# Redesigning an antibody Fv against enamine deaminase RidA

The target is enamine deaminase RidA from Paenibacillaceae: MKEYIKSGLPLAYSDAVIIDKTIFVAGQGPDNLDVAFEDQIGQTIKNLEKVLLKVEASLKDVVKVTVILNYEKITPQMLEEVYKDYFTEPYPARTVFNSDIGFNIQIDAIAVKS

The starting Fv, numbered sequentially along each chain: VH: QVQLQESGPGLVKPSETLSLTCTVSGGSITNSGGELGWIRQPPGKGLEWIGSIDENGSTNYNPSLKSRVTISVDTSKNQFSLKMNSMTAADTAVYYCARTQGPGNPRAALLLKGAFAYWGQGTLVTVSS VL: QSALTQPPSVSGAPGQRVAISCTGSSANIGDDKVVHWYQQLPRTAPKLLIYGYNPQPSGVPDRFSGSQSGTSASLVITGLQPEDEADYFCQSYDDSLDRVVFGTGTKVTVL

Structure prediction before any mutation:
Amino acid sequence: MKEYIKSGLPLAYSDAVIIDKTIFVAGQGPDNLDVAFEDQIGQTIKNLEKVLLKVEASLKDVVKVTVILNYEKITPQMLEEVYKDYFTEPYPARTVFNSDIGFNIQIDAIAVKS
Amino acid sequence: QVQLQESGPGLVKPSETLSLTCTVSGGSITNSGGELGWIRQPPGKGLEWIGSIDENGSTNYNPSLKSRVTISVDTSKNQFSLKMNSMTAADTAVYYCARTQGPGNPRAALLLKGAFAYWGQGTLVTVSS
Amino acid sequence: QSALTQPPSVSGAPGQRVAISCTGSSANIGDDKVVHWYQQLPRTAPKLLIYGYNPQPSGVPDRFSGSQSGTSASLVITGLQPEDEADYFCQSYDDSLDRVVFGTGTKVTVL
């Protein structure tokens, strides 16, 4: 059974899609670019957490993360310093790569409810 | 954190050119997504958009003012400016510089379109002979 | 030059609900356009109060809310407070002119 969580905006994507216990979370970014890069990372992770809360899940349920960074602005080292405050062992699988997406950071996730 | 401050003369003679500068601090003028604008308000009246410039240098102007207005940016000084030619008494107003918030995602880009989150304190410009 | 139409004034007693309308055309308020709201206290710069159809910047009280339907938008103040006495402006983007468009402004008086 598939459940689609609406974004609530006129945008052509769902915030999340749920198939049984598996949750696919759309890419999240920071609220604004006028704060420090470390705060942009934190905002992005908190926005991911907000979507998970809509479906009664949390960051502890995340099993896979994809992080897109603009390396000219946010390095993998900067990501690590903030990321470790939100994700604890056992860590999700993670892919990080560089792309000019017009924003500095985007994170999507796959979570599995227990 | 982002702050804007207008500077320039408070008194301009008729037919002369107004020149104002806005200094941005707490963030780069070219920091992604933000637009820079000038808005004026005649005493006791509403807000009138004069024009805007984006981070790529593209300008848009109020068509009623376009023939007299130039907005430019100086990235090395983190400043942008307004020149308005042929000033008349009708141009007496408080002049504000303003900036949109830089959107960090597609949702924010949709919601923040044209929304001036940061304003200078405003500077009164009087046109008087 | 099109401007968004607002009532010149509205009033209410403390604790009451007031609503401010903002009417435009399909080019500037239509189905997929967003409207912003600004509060301007006496002798101060405008302050962004509502952006998009309802998201609020940090520090804006919950008693302020926005909505849109058709070519109209509305700002609602519930639990009206004396410090809410100010001028309020709506603002949108005019697709036909590629321009920022402000409303005519509304003075809110707290009785």

All structures and binding outcomes here are computer predictions, not measurements.

## Round 1

Heavy-chain Q101R and L111W change CDR-H3, where Gln101 rests against target Asn32 and Leu111 against target Leu9. With these swaps, would predicted binding get stronger?

No, it would weaken sharply, so the starting design remains the incumbent. The model cannot place the variant reliably. Both side chains grow and may crowd snug contacts, though either alone could be responsible.

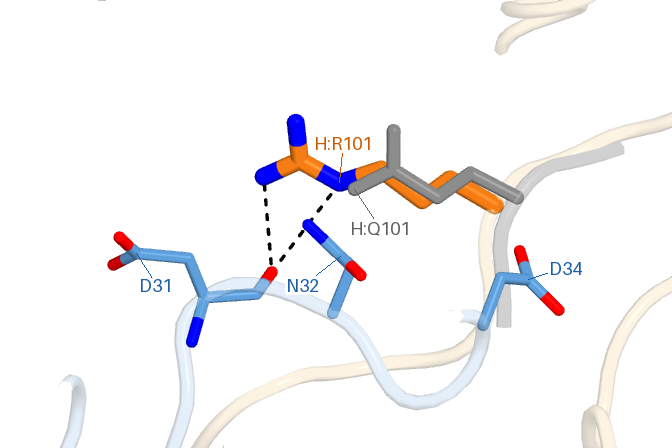
Heavy-chain Q101R near target Asp31, Asn32 and Asp34, with the old side chain gray, the new one orange and target residues blue. Only one of the repeated predictions is pictured each time, with dashes for its possible hydrogen bonds; only those that persist from model to model count as bonds in the text.

## Round 2

Heavy-chain G102A alters a CDR-H3 glycine whose backbone hydrogen-bonds to target Leu33 and Asp34. Light-chain P55K alters a CDR-L2 proline with no lasting target contact. What is the predicted verdict?

Favorable: binding is stronger, and both swaps enter the incumbent. Heavy-chain Ala102 keeps the hydrogen bonds and adds packing against target Leu33, while light-chain Lys55 makes no steady contact. A methyl group meeting a hydrophobic neighbor is a plausible explanation, although the swaps are not tested separately.

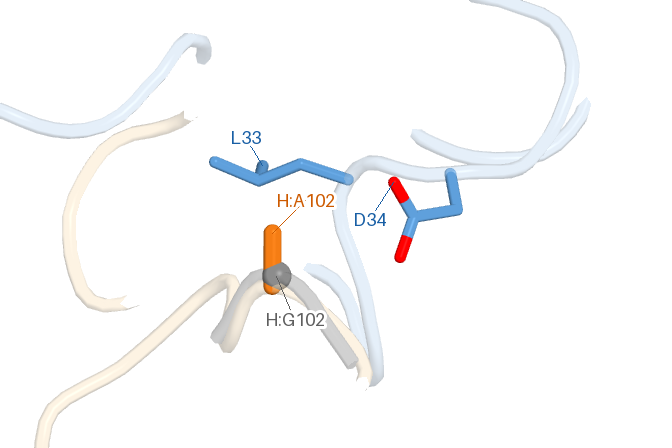
Heavy-chain G102A beside target Leu33 and Asp34.

## Round 3

Heavy-chain N105T and R107H both fall in CDR-H3. Asn105 lies against target Gly29 and hydrogen-bonds to the backbone of target Pro30. Arg107 reaches the target's Ser7 backbone, Leu9 and Asp15, forming a salt bridge with the last, though it also nears the like-charged Lys54. Does the pair strengthen or weaken the modelled complex?

It weakens it greatly, leaving no dependable pose, and the incumbent stays. Threonine branches close to the backbone, and histidine is shorter than arginine and mostly neutral, so neither is likely to reproduce the original polar contacts.

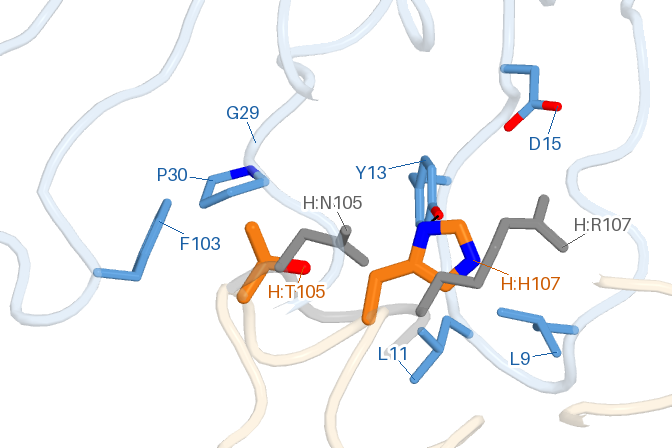
Heavy-chain R107H and N105T among target Leu9, Tyr13, Asp15, Gly29 and Pro30.

## Round 4

Heavy-chain Q101L, G104A, R107V and L112V all change CDR-H3. Gln101 touches target Asn32, and Arg107 engages target Ser7, Leu9 and Asp15. Gly104 grazes target Gly29 through Leu33, Phe103 and Ile105, while Leu112 brushes target Asp31. Does this variant gain or lose predicted affinity against the incumbent?

It loses a great deal and is dropped. Its position on the target is uncertain. Leucine and valine cannot replace the polar groups of glutamine and arginine, which may matter, but four simultaneous swaps obscure the cause.

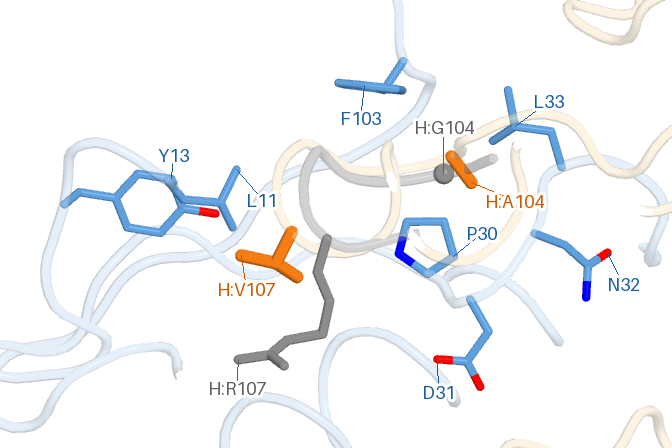
Heavy-chain R107V and G104A, with the variant overlaid on the earlier pose, near target Leu11, Tyr13, Pro30 and Leu33.

## Round 5

Heavy-chain R99Y replaces the CDR-H3 arginine that forms a salt bridge with target Asp34. Heavy-chain G104S gives a side chain to the glycine skimming the target's loop around Pro30. Do these swaps raise, lower or preserve predicted binding?

They lower it steeply, and the incumbent holds. No convincing pose emerges. Tyrosine has no positive charge to offer the aspartate, and serine may disturb a backbone shape that glycine adopts easily.

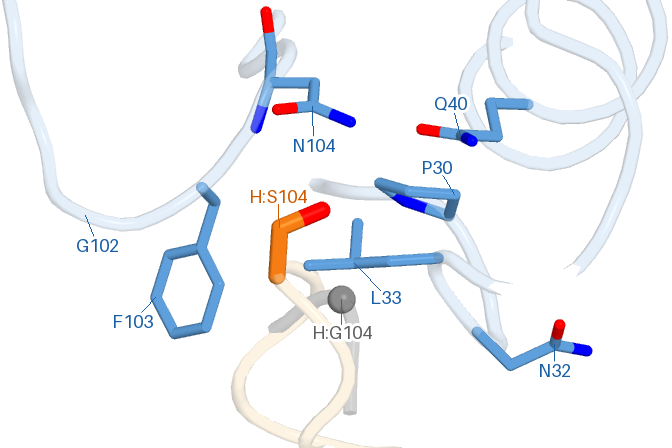
Heavy-chain G104S, overlaid on the earlier pose, near target Pro30, Asn32, Leu33 and Phe103.

## Round 6

In CDR-H3, heavy-chain P103A replaces a proline that lightly touches target Asp31, Asn32, Leu33 and Phe103. Heavy-chain L110F replaces a leucine lying against target Pro10 and Leu11. Would the modelled binding get stronger?

Yes, it would, and both swaps join the incumbent. Heavy-chain Phe110 now covers target Leu9 and Pro10, while Ala103 makes only glancing contact. Heavy-chain Gln101, Gly104 and Asn105 gain hydrogen bonds to the target backbone at Asp31, Pro30 and Gly29, respectively, although heavy-chain Pro106 loses its packing against target Phe103. Removing a rigid proline may let the loop settle, and an aromatic ring suits the hydrophobic patch, but their contributions cannot be separated.

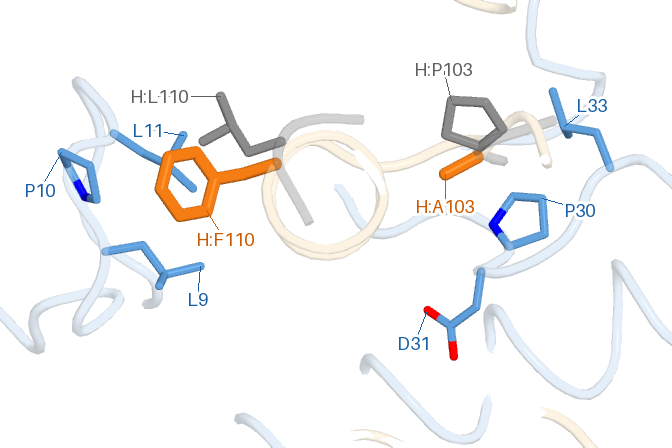
Heavy-chain L110F and P103A with target Leu9, Pro10, Leu11, Pro30, Asp31 and Leu33.

## Round 7

Heavy-chain R99T removes the arginine paired with target Asp34. Heavy-chain G104R replaces the glycine that now shares a backbone hydrogen bond with target Pro30. How does the prediction judge this pair?

Very unfavorably: binding is much weaker, and neither swap is kept. The model finds no trustworthy arrangement. Threonine cannot form the salt bridge, and a long arginine probably fits poorly where the two backbones meet.

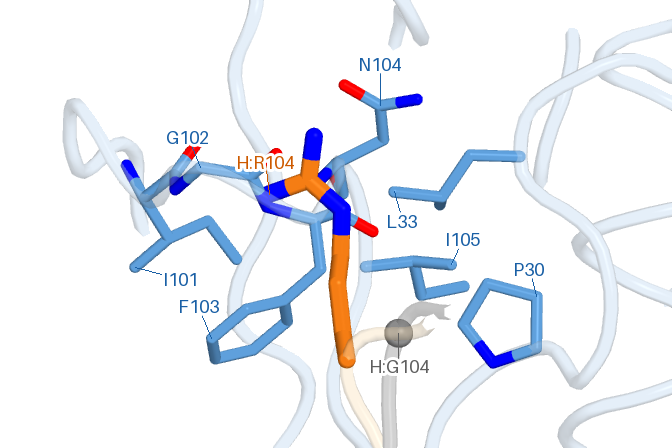
Heavy-chain G104R, overlaid on the earlier pose, near target Pro30, Leu33 and Phe103.

## Round 8

Heavy-chain N31G removes a CDR-H1 asparagine that hydrogen-bonds to target Asp34 in the incumbent. Heavy-chain A103Y enlarges a residue that only brushes target Pro30, Asp31, Leu33 and Phe103. Is the predicted complex strengthened or weakened?

It is weakened, and the incumbent stands. Heavy-chain Gly31 has no steady contact, Tyr103 only brushes the same neighbors despite its size, and heavy-chain Ala108 stops packing against target Asp31. The bulky ring may unsettle CDR-H3 without adding useful contact, but the cause is unresolved.

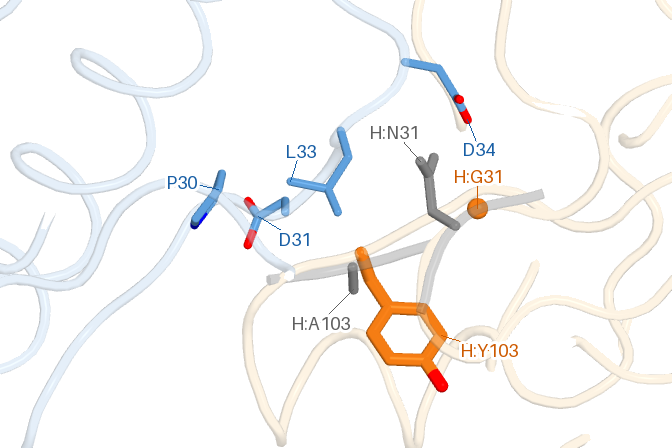
Heavy-chain A103Y and N31G near target Pro30, Asp31, Leu33 and Asp34.

## Round 9

Heavy-chain A102M lengthens the alanine that meets target Leu33 through both packing and a backbone hydrogen bond. Heavy-chain Y118R replaces the CDR-H3 tyrosine that lies against target Asp34 and hydrogen-bonds to it. Is affinity expected to be gained or lost?

Much is lost in the prediction, which yields no reliable pose, so the incumbent continues. Methionine may be too large for this close approach. Arginine could pair with an aspartate in principle, but may not reproduce the tyrosine's fit.

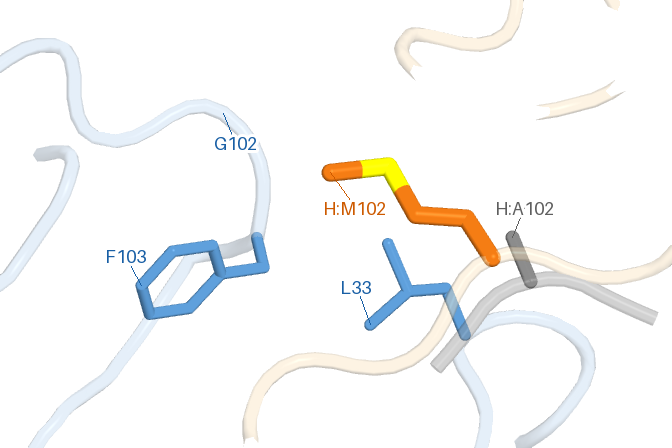
Heavy-chain A102M near target Leu33, Gly102 and Phe103.

## Round 10

The swaps are heavy-chain N31L, G104M, R107P and Y118N. Asn31 and Tyr118 hydrogen-bond to target Asp34, Gly104 bonds to the backbone of target Pro30, and Arg107 engages target Ser7, Leu9 and Asp15. Does computed binding rise, fall or hold?

It falls a long way, and the variant is set aside without a credible pose. Proline removes a charge and constrains the loop, methionine adds bulk at a backbone contact, and asparagine lacks tyrosine's reach. Any of these might contribute.

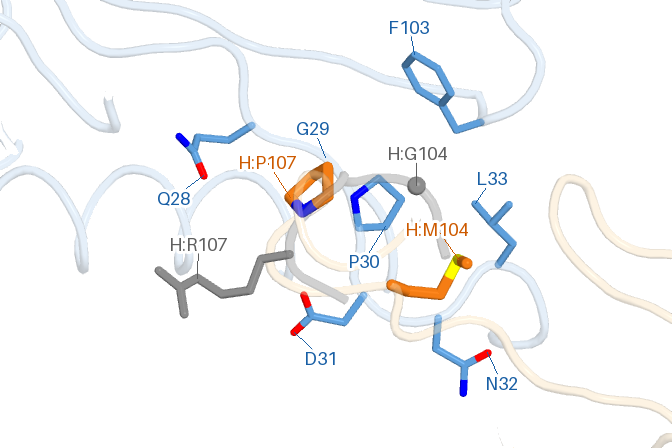
Heavy-chain R107P and G104M, overlaid on the earlier pose, near target Gly29, Pro30, Asp31 and Leu33.

## Round 11

Heavy-chain G104K and N105G alter adjacent residues. Gly104 bonds to the backbone of target Pro30. Asn105 rests on target Gly29 and hydrogen-bonds to the target's Gly29 and Pro30 backbone and to its Asp31. Would these swaps strengthen predicted binding?

No, it would be far weaker, and the incumbent is unchanged. The variant cannot be placed with confidence. Moving the glycine along by one position probably fails twice over, crowding the backbone contact while deleting an amide suited to hydrogen bonding.

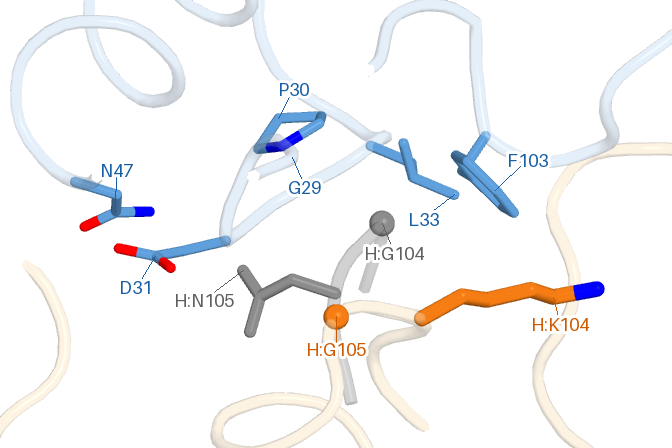
Heavy-chain G104K and N105G, overlaid on the earlier pose, near target Gly29, Pro30 and Asp31.

## Round 12

This round combines heavy-chain N31D, G104S, R107H and F110L. Asn31 bonds to target Asp34 and Gly104 to target Pro30. Arg107 engages target Ser7, Leu9 and Asp15, while Phe110 covers target Leu9 and Pro10. What is the computed verdict?

Strongly unfavorable, so the incumbent remains. The pose shifts. Heavy-chain Ser104 bonds to the backbone of target Pro30 and Asp31, and heavy-chain His107 meets target Tyr13 and Gly27. Heavy-chain Pro106 and Leu111 also gain packing.

However, heavy-chain Asp31 only grazes target Lys73, Leu110 has no steady contact, Gln101 releases target Asp31 and Asn32, and Ala102 loses its bond to target Leu33. The new contacts apparently fail to repay those lost. Repulsion between heavy-chain Asp31 and target Asp34 may encourage the shift.

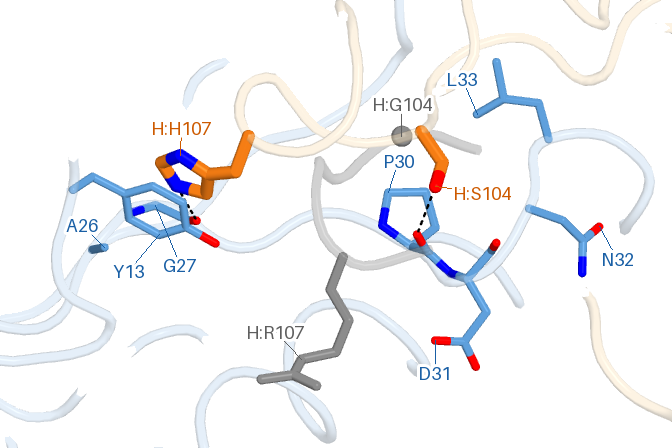
Heavy-chain G104S and R107H near target Tyr13, Gly27, Pro30, Asp31 and Leu33.

## Round 13

Heavy-chain Q101D replaces a glutamine that bonds to the backbone of target Asp31 and rests against target Asn32. Heavy-chain G104E replaces the glycine bonded to target Pro30. Do they strengthen or weaken the modelled complex?

They weaken it severely, no clear pose survives, and both are discarded. Two negative charges likely suit a target loop carrying Asp31 and Asp34 poorly. Aspartate also lacks glutamine's hydrogen-bond donor, and glutamate again takes away the glycine.

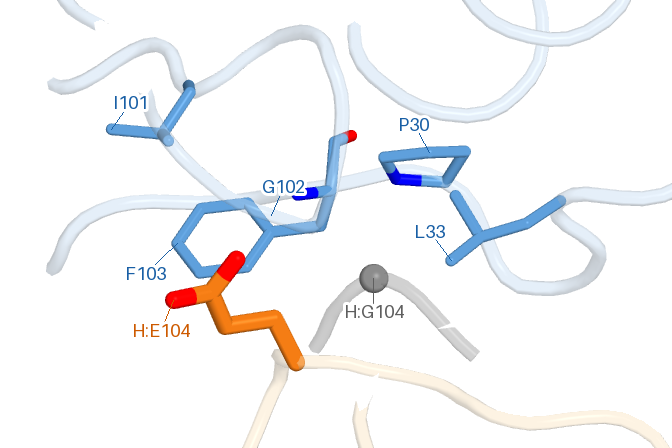
Heavy-chain G104E, overlaid on the earlier pose, near target Pro30, Leu33 and Phe103.

## Round 14

The swaps are heavy-chain N31D, A102W, L111R and Y118F. Asn31 and Tyr118 hydrogen-bond to target Asp34, Ala102 sits against target Leu33, and Leu111 against target Leu9. Does the variant gain or lose predicted affinity?

It loses heavily, and the incumbent is retained. The binding arrangement is undetermined. Tryptophan may overfill the alanine's space, arginine puts charge on a hydrophobic contact, phenylalanine lacks the bonding hydroxyl, and aspartate faces a like charge. No single swap can be blamed.

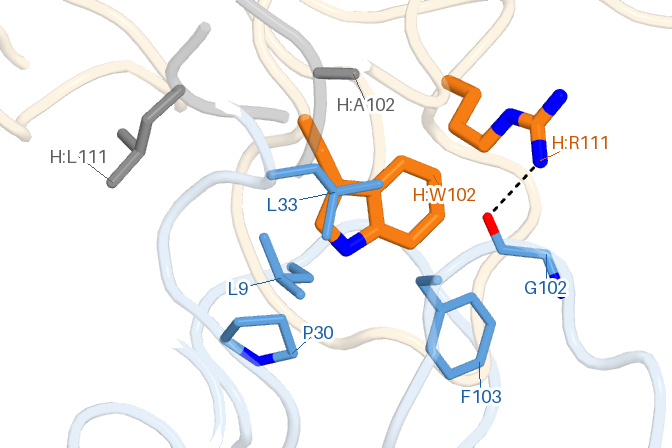
Heavy-chain A102W and L111R near target Leu9, Pro30, Leu33 and Phe103.

## Round 15

Heavy-chain R99I, A102P, N105L and A108R all lie in CDR-H3. Arg99 pairs with target Asp34, Ala102 bonds to target Leu33, Asn105 bonds to target Gly29, Pro30 and Asp31, and Ala108 rests against target Asp31. Is predicted binding raised, lowered or preserved?

It is lowered drastically, with no secure pose, and nothing carries forward. Isoleucine and leucine lack polar groups, proline has no backbone NH to donate, and arginine may not fit where alanine does. Much of the hydrogen-bond network is probably lost.

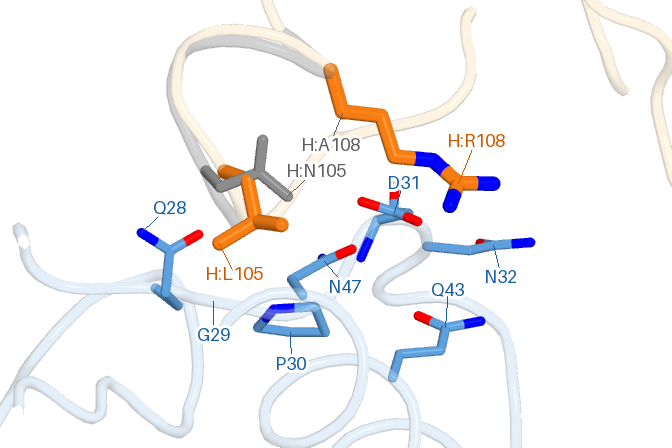
Heavy-chain N105L and A108R, overlaid on the earlier pose, near target Gly29, Pro30 and Asp31.

## Round 16

Heavy-chain N31Y and G33S in CDR-H1 come with light-chain V34P in CDR-L1 and Q56R in CDR-L2. Of the old residues, only heavy-chain Asn31 steadily touches the target, through its hydrogen bond to Asp34. Would predicted binding get stronger?

Yes, it would, and all four swaps enter the incumbent. None of the new residues makes a lasting target contact, so direct contacts do not explain the gain. The asparagine's bond is evidently dispensable here, which cautions against blaming its loss for earlier setbacks.

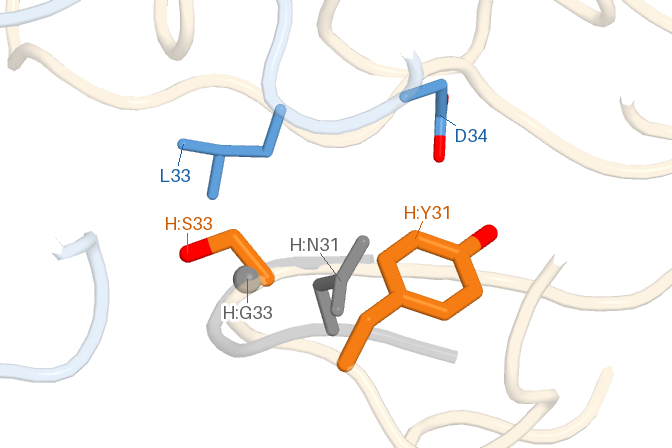
Heavy-chain N31Y and G33S with target Leu33 and Asp34.

## What the predictions favor

The best design is the round 16 variant, carrying heavy-chain N31Y, G33S, G102A, P103A and L110F with light-chain V34P, P55K and Q56R. It is predicted to bind far better than the starting design, with moderate confidence in its interface.

Its sequence is: VH: QVQLQESGPGLVKPSETLSLTCTVSGGSITYSSGELGWIRQPPGKGLEWIGSIDENGSTNYNPSLKSRVTISVDTSKNQFSLKMNSMTAADTAVYYCARTQAAGNPRAAFLLKGAFAYWGQGTLVTVSS VL: QSALTQPPSVSGAPGQRVAISCTGSSANIGDDKPVHWYQQLPRTAPKLLIYGYNKRPSGVPDRFSGSQSGTSASLVITGLQPEDEADYFCQSYDDSLDRVVFGTGTKVTVL

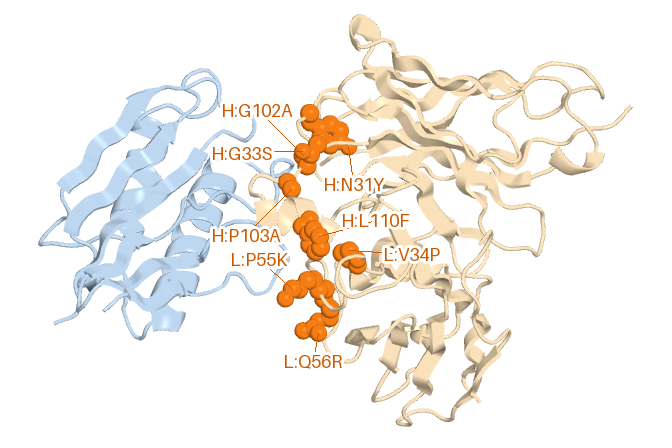
The whole final complex, with the target pale blue, the binder pale orange and side chains that differ from the start as orange spheres.

CDR-H3 carries nearly all of the modelled interface. Along the target loop from Gly29 to Asp34, the predictions favor small residues and hydrogen-bonding amides: heavy-chain Ala102, Ala103, Gly104 and Ala108, with Gln101 and Asn105. Target Asp34 takes a positive charge from heavy-chain Arg99, a hydrogen bond from heavy-chain Tyr118 and packing from heavy-chain framework Val2.

The target's Leu9 and Pro10 suit hydrophobic side chains, supplied by heavy-chain Phe110 and Leu111. Nearby, heavy-chain Arg107 bonds to the backbone of target Ser7, and heavy-chain Pro106 rests against target Tyr13.

Because swaps always come in groups, advice on any one position is an inference. The predictions favor keeping heavy-chain Arg99, Gly104, Asn105 and Arg107, since every variant replacing one of them fares far worse. They also argue against bulk at heavy-chain positions 102 to 104, proline at 102, and acidic side chains facing target Asp31 and Asp34.